Student: The target is the transcription antitermination protein NusB from Betaproteobacteria: MKTNPRRRARELVLQGLYERQLGGAAAEQIAADLRESAGHQRADQPYFGELWIGVARDYDALVARIAPYLDRKAKDLSPVERAIIVIGAWELVNRLEIPYRVVINEAVELAKAYGGTDGHKFVNGVLDKVATDVRAAEIAALARERNTPA

The starting design is a 68-residue minibinder: DVERLLDERGIPYHENDPKFIFLKLFAPFYADDLALLERLVEIYKKYTSIPGISDAEFIRLFKAEFRQ

Folding the sequences together gives this model.
Amino acid sequence: MKTNPRRRARELVLQGLYERQLGGAAAEQIAADLRESAGHQRADQPYFGELWIGVARDYDALVARIAPYLDRKAKDLSPVERAIIVIGAWELVNRLEIPYRVVINEAVELAKAYGGTDGHKFVNGVLDKVATDVRAAEIAALARERNTPA
Amino acid sequence: DVERLLDERGIPYHENDPKFIFLKLFAPFYADDLALLERLVEIYKKYTSIPGISDAEFIRLFKAEFRQ
């Protein structure tokens, strides 16, 4: 099984967000620790930096953006699954060159690896709705392709 | 596979325990080195054995010892 450097970067950001939520350590200290880890050496380092800064800075705004699509309050989500959804939401909003289905697939894989038994289904459902909101043009284009007569 | 190592060594864990979830997030970056994985499991055992240790203090002590 090969894990590409961008997937490594997402995993590293997930670790940092989880530590931040539980540990109370400053985000700057967590980032310094992550940059010194073996994980950083294996990650796409520019992508890690951009993703970390983006999700750490915009965390509350990202939670607010996903909140309409949750079946419970954001504070009542599993911390791991909440962090995964935040990472995915950031990518949907800020990395338009990454196809939305790829963003969602990567989040689902994180949820399968680190979330609860059925957490990936929940993550998929929430991010699908976020994508409908922020990737409407892409979704419309794909729908035309599916409905076009041969 | 940290779950396998924990099971083999009789170290208790629960899938929803934040300390175990931290270990699952931390360990994959060292998956190619069994000695490092065994060390992570031993550090996990050591600090989960401390009565009343908080998740925050566990993470801090775990990371500090691993870096040594």

Where do they meet?

Tutor: The structures and effects on binding are all computed, not measured. The binder's helix 2 lies across a mostly helical site, with Leu25 nestled against the target's Leu14, Gln15, Tyr18 and Tyr114. From helix 4, the binder's Lys63 and Arg67 reach an acidic patch of target Glu19, Asp33 and Glu36.

Student: Is F22Y+P28R an improvement over the start?

Tutor: Yes, a predicted improvement, and both changes carry forward. In helix 2, Pro28 rests against target Tyr114, whereas Arg28 forms a salt bridge with target Glu11 and a hydrogen bond to Thr3, despite the target's positive Arg8 nearby. The ring at binder position 22 shifts from target Glu19 to Tyr18. The new polar contacts plausibly help, but neither change is tested alone.

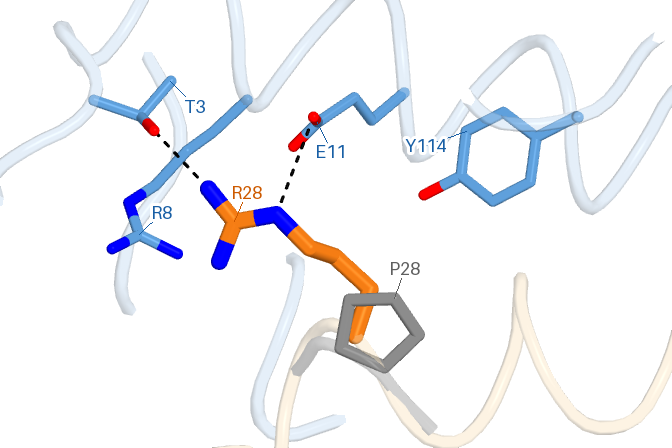
P28R beside target Thr3, Arg8, Glu11 and Tyr114, with the old side chain gray, the new one orange and target residues blue. Only one of the repeated predictions is pictured each time, with dashes for its possible hydrogen bonds; the text counts only contacts that most of the models share.

Student: Is K63Y predicted to give a better binder?

Tutor: No, a worse one. The binder's Lys63 forms salt bridges with target Glu19 and Asp33. Tyrosine still touches Asp33 and hydrogen-bonds to its backbone, but a neutral ring probably suits this acidic patch less well.

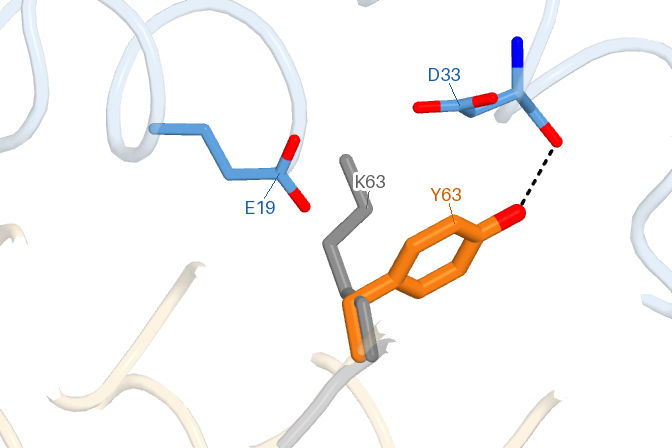
K63Y with target Glu19 and Asp33.

Student: Could I21N+L25F weaken the interaction?

Tutor: Yes, it is predicted to weaken it greatly. In helix 2, Ile21 lies against target Tyr18 and Val80; asparagine gains a hydrogen bond to Tyr18 but loses Val80. The binder's Phe25 keeps leucine's neighbours. Lost hydrophobic contact or an awkwardly bulky ring could be responsible.

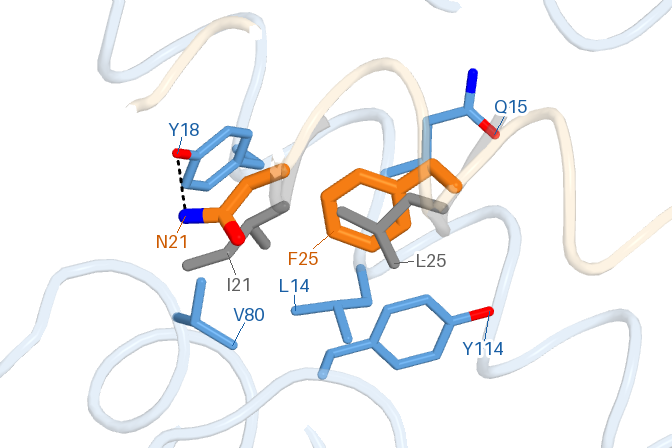
I21N+L25F among target Leu14, Gln15, Tyr18, Val80 and Tyr114.

Student: Does E15Y strengthen the binder's hold?

Tutor: No, predicted binding stays roughly where it was, so the change is not kept. The binder's loop residue Glu15 only grazes target Thr117, and tyrosine finds no lasting partner.

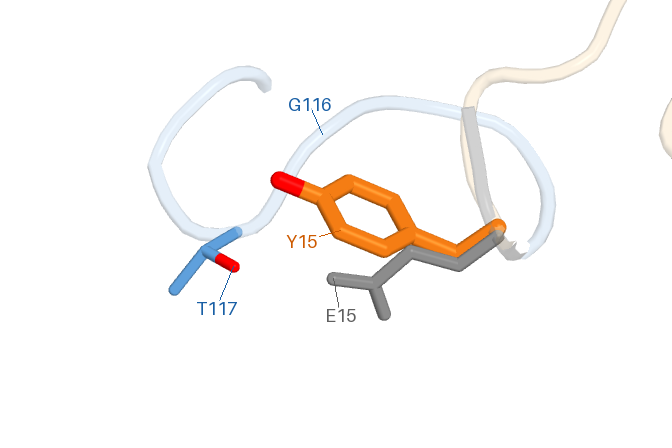
E15Y near target Gly116 and Thr117.

Student: Would K63R bind any differently from the best design so far?

Tutor: Yes, more weakly, by prediction. Arginine keeps the salt bridges to target Glu19 and Asp33 but no longer fits closely against Glu19. That suggests shape matters here as well as charge.

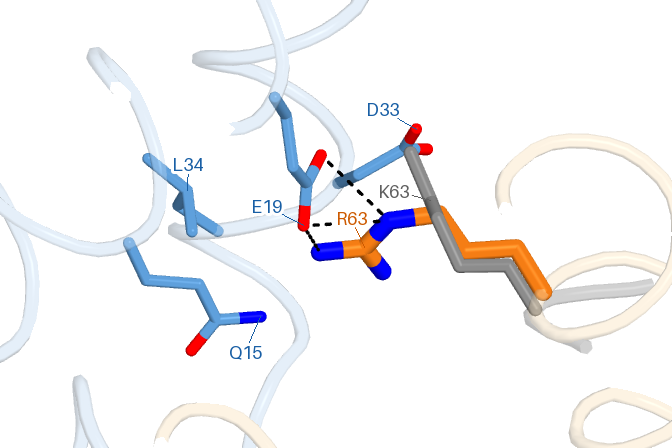
K63R with target Gln15, Glu19, Asp33 and Leu34.

Student: Is binding preserved with F29S?

Tutor: Preserved and improved in the prediction, making this the best design so far. In helix 2, Phe29 leans on target Glu11, Leu12 and Gly39. Serine instead hydrogen-bonds to target Arg8 and the Gly39 backbone, while its own backbone bonds to target Arg42. The binder's Arg28 also settles against Arg8. A small polar residue seems to suit these polar partners.

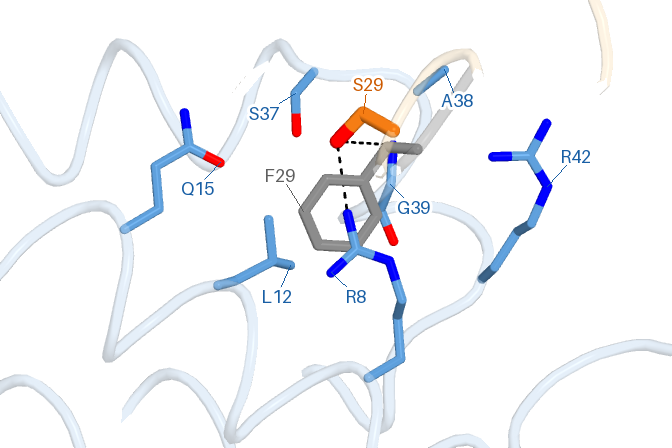
F29S among target Arg8, Leu12, Gly39 and Arg42.

Student: Does N16Y+S29M improve on that?

Tutor: No, it is a large predicted step backward. The binder's Met29 touches target Glu11, Leu12 and Gln15 and has a backbone bond to Gly39, but loses the hydrogen bonds to target Arg8 and Arg42. That loss may be the cause, although Tyr16, in the binder's loop, also presses more closely on target Gly116.

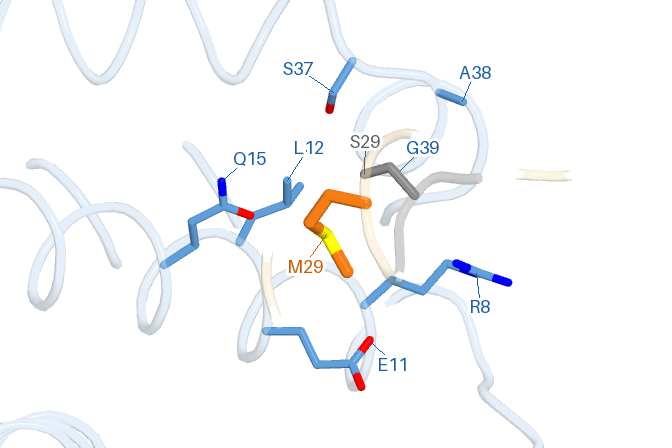
S29M among target Arg8, Glu11, Leu12, Gln15 and Gly39.

Student: Is the Y30S+L40A candidate predicted to be the better binder?

Tutor: No, predicted worse. Tyr30 in helix 2 rests on target Ala38, which serine hardly reaches, and neighbouring Ser29 loses its bonds to target Arg8 and Gly39. Position 40, in the binder's helix 3, is off the interface, though shrinking it could affect the fold.

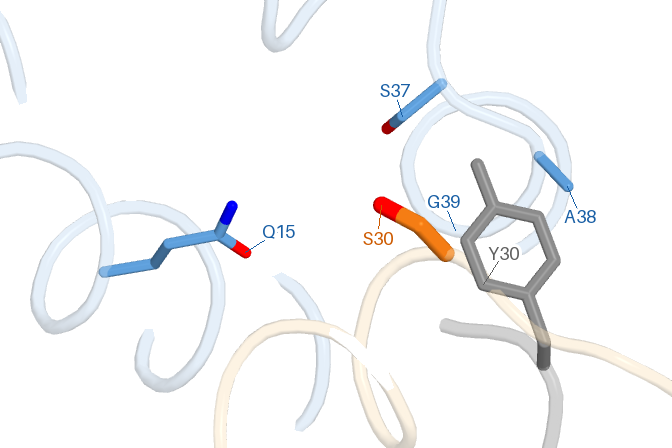
Y30S near target Gln15, Ser37, Ala38 and Gly39, with the old binder laid onto the new pose.

Student: Could D7R+F66W weaken the interaction?

Tutor: Unlikely; it is expected to stay similar. These positions, in binder helices 1 and 4, make no stable contact with the target before or after. Neither change is kept.

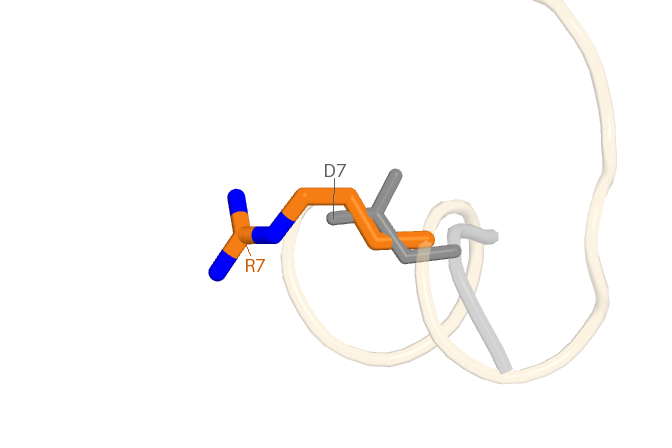
D7R, with no target residue close enough to draw.

Student: Does E15L+K63L strengthen the hold?

Tutor: No, predicted binding gets much weaker. Leucine at binder position 63 forfeits the salt bridges to target Glu19 and Asp33, while position 15 loses only a faint touch on target Thr117. The missing salt bridges are the likelier cause, but the binder's Ser29 and Tyr30 lose contacts too.

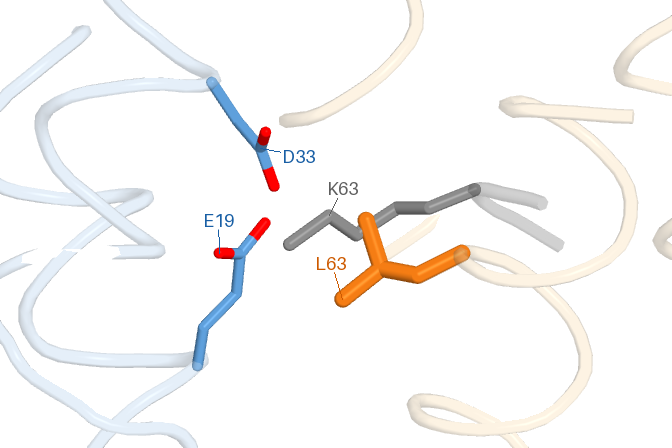
K63L with target Glu19 and Asp33.

Student: Would A56F make any difference?

Tutor: Yes, modelled binding is weaker. Ala56 in helix 4 sits against target Gly23, and so does phenylalanine. The contacts don't explain the loss, though a ring may be too large for so close an approach.

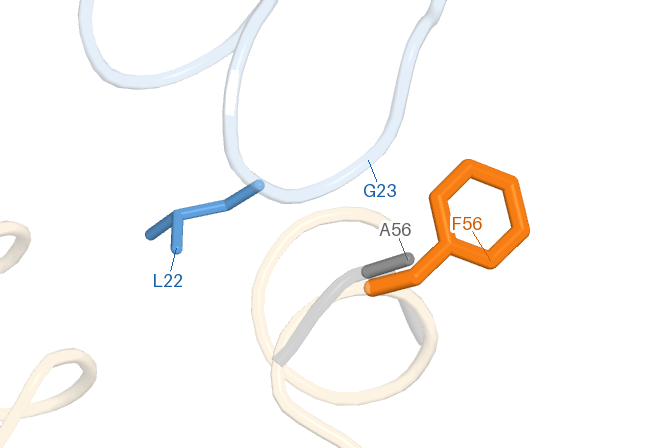
A56F beside target Leu22 and Gly23.

Student: Is binding preserved with H14E?

Tutor: Yes, essentially preserved in the prediction, though the change is not carried forward. Neither side chain engages the target from this binder loop position.

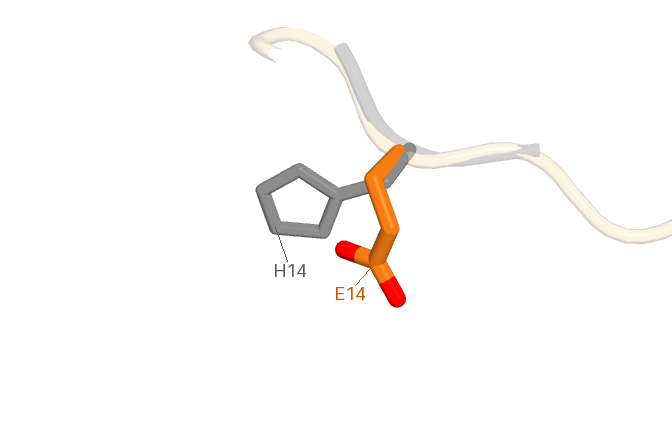
H14E, with no target residue close enough to draw.

Student: Is Y30S+L34P an improvement over the best design so far?

Tutor: No, a predicted step backward. Again the binder's Ser30 scarcely reaches target Ala38, and Ser29 trades its bonds to target Arg8 and Gly39 for one to Gln15. The repeat points to Tyr30 as a support, but proline could also disturb the binder's helix 3, away from the target.

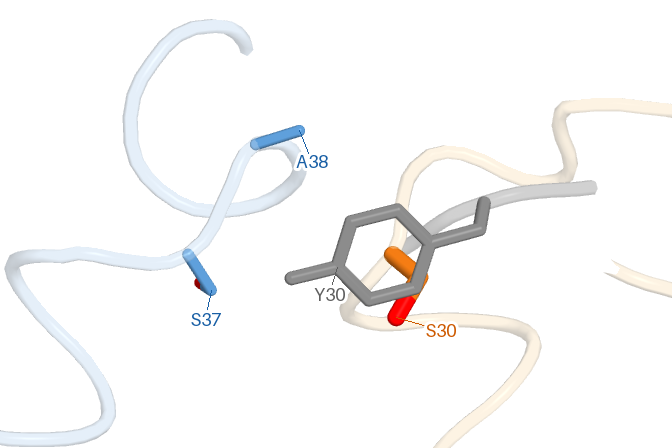
Y30S beside target Ser37 and Ala38.

Student: Is L25A+R28N predicted to bind better?

Tutor: No, far worse. The binder's Ala25 loses leucine's reach to target Leu14 and Tyr18. Its Asn28 hydrogen-bonds to target Glu11 and Tyr114, but gives up the salt bridge and the bond to target Thr3. Either change could be costly.

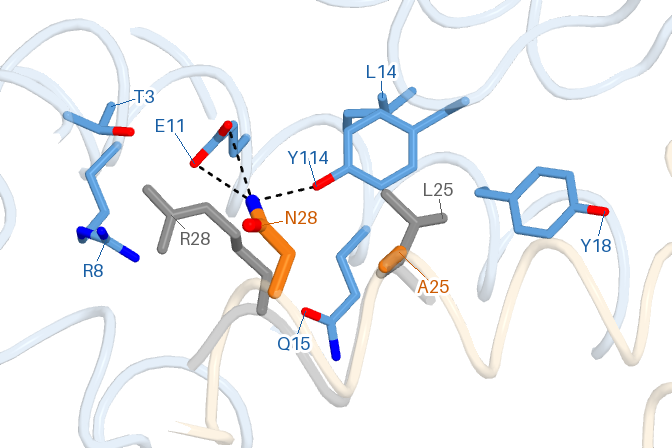
L25A+R28N among target Thr3, Glu11, Leu14, Tyr18 and Tyr114.

Student: Could D1S weaken the interaction?

Tutor: Unlikely; computed binding stays similar, and the change is left out. The binder's first residue has no steady partner on the target in either form.

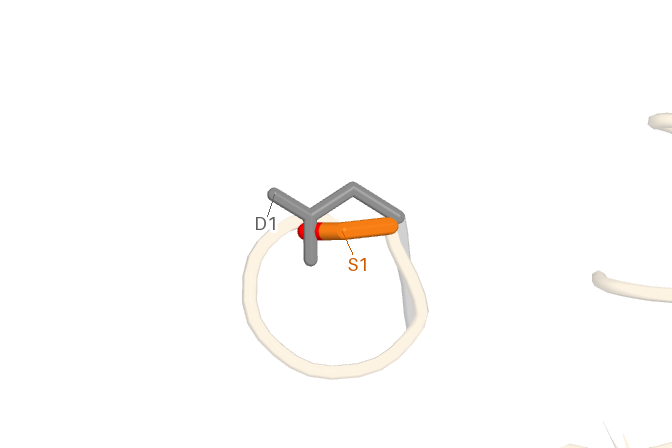
D1S, with no target residue close enough to draw.

Student: Does E15D+L25K strengthen the binder's hold?

Tutor: No, predicted binding is far weaker. This candidate cannot be placed reliably on the target, so its contacts are unknown. Plausibly, lysine's charge is unwelcome where the binder's Leu25 meets target Leu14, Tyr18 and Tyr114, though the loop change at binder position 15 may contribute.

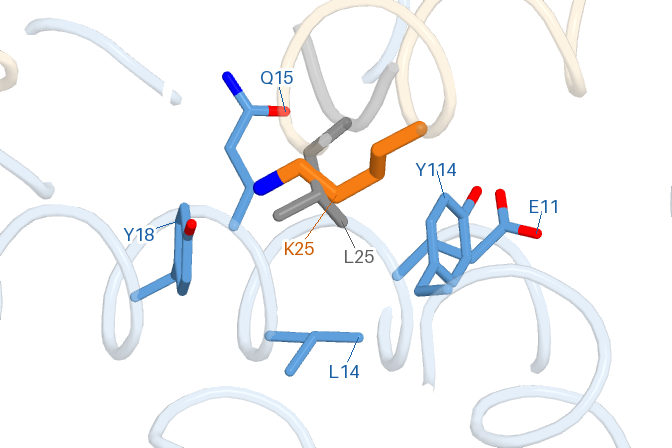
L25K with target Glu11, Leu14, Gln15, Tyr18 and Tyr114.

Student: Which design is best overall?

Tutor: The one carrying F22Y+P28R+F29S, predicted to bind far better than the start, with a confidently modelled interface: DVERLLDERGIPYHENDPKFIYLKLFARSYADDLALLERLVEIYKKYTSIPGISDAEFIRLFKAEFRQ

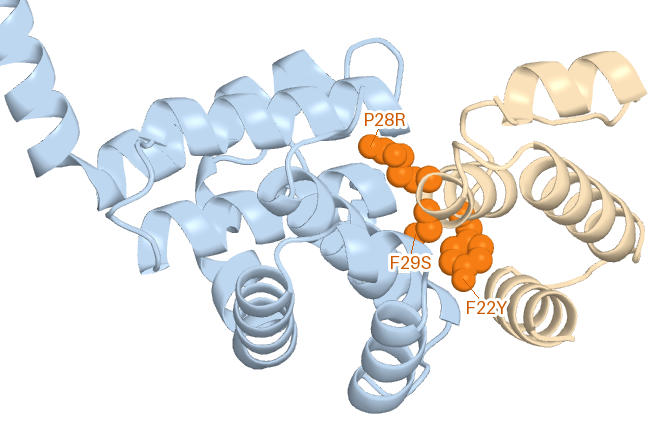
The final complex, with the target pale blue, the binder pale orange and the side chains changed by F22Y+P28R+F29S as orange spheres.

Student: What does this target want from a binder?

Tutor: On helix 2, the predictions favor medium-sized hydrophobic side chains: Ile21 against target Tyr18 and Val80, and Leu25 against target Leu14, Tyr18 and Tyr114. Around them, they favor Tyr22 beside target Tyr18, Arg28 paired with target Glu11, a small polar Ser29 near target Arg8, Gly39 and Arg42, and Tyr30 on target Ala38. On helix 4, they favor a small Ala56 opposite target Gly23, and Lys63 between target Glu19 and Asp33.

The evidence is clearest for binder positions 29, 56 and 63, which are changed alone. The predictions argue against large hydrophobic residues at 29 or 56, and against replacing Lys63, even with arginine. Paired changes also caution against making position 25 smaller, aromatic or charged, making 21 polar, or shrinking 30. Changes confined to positions with little or no target contact bring no predicted gain.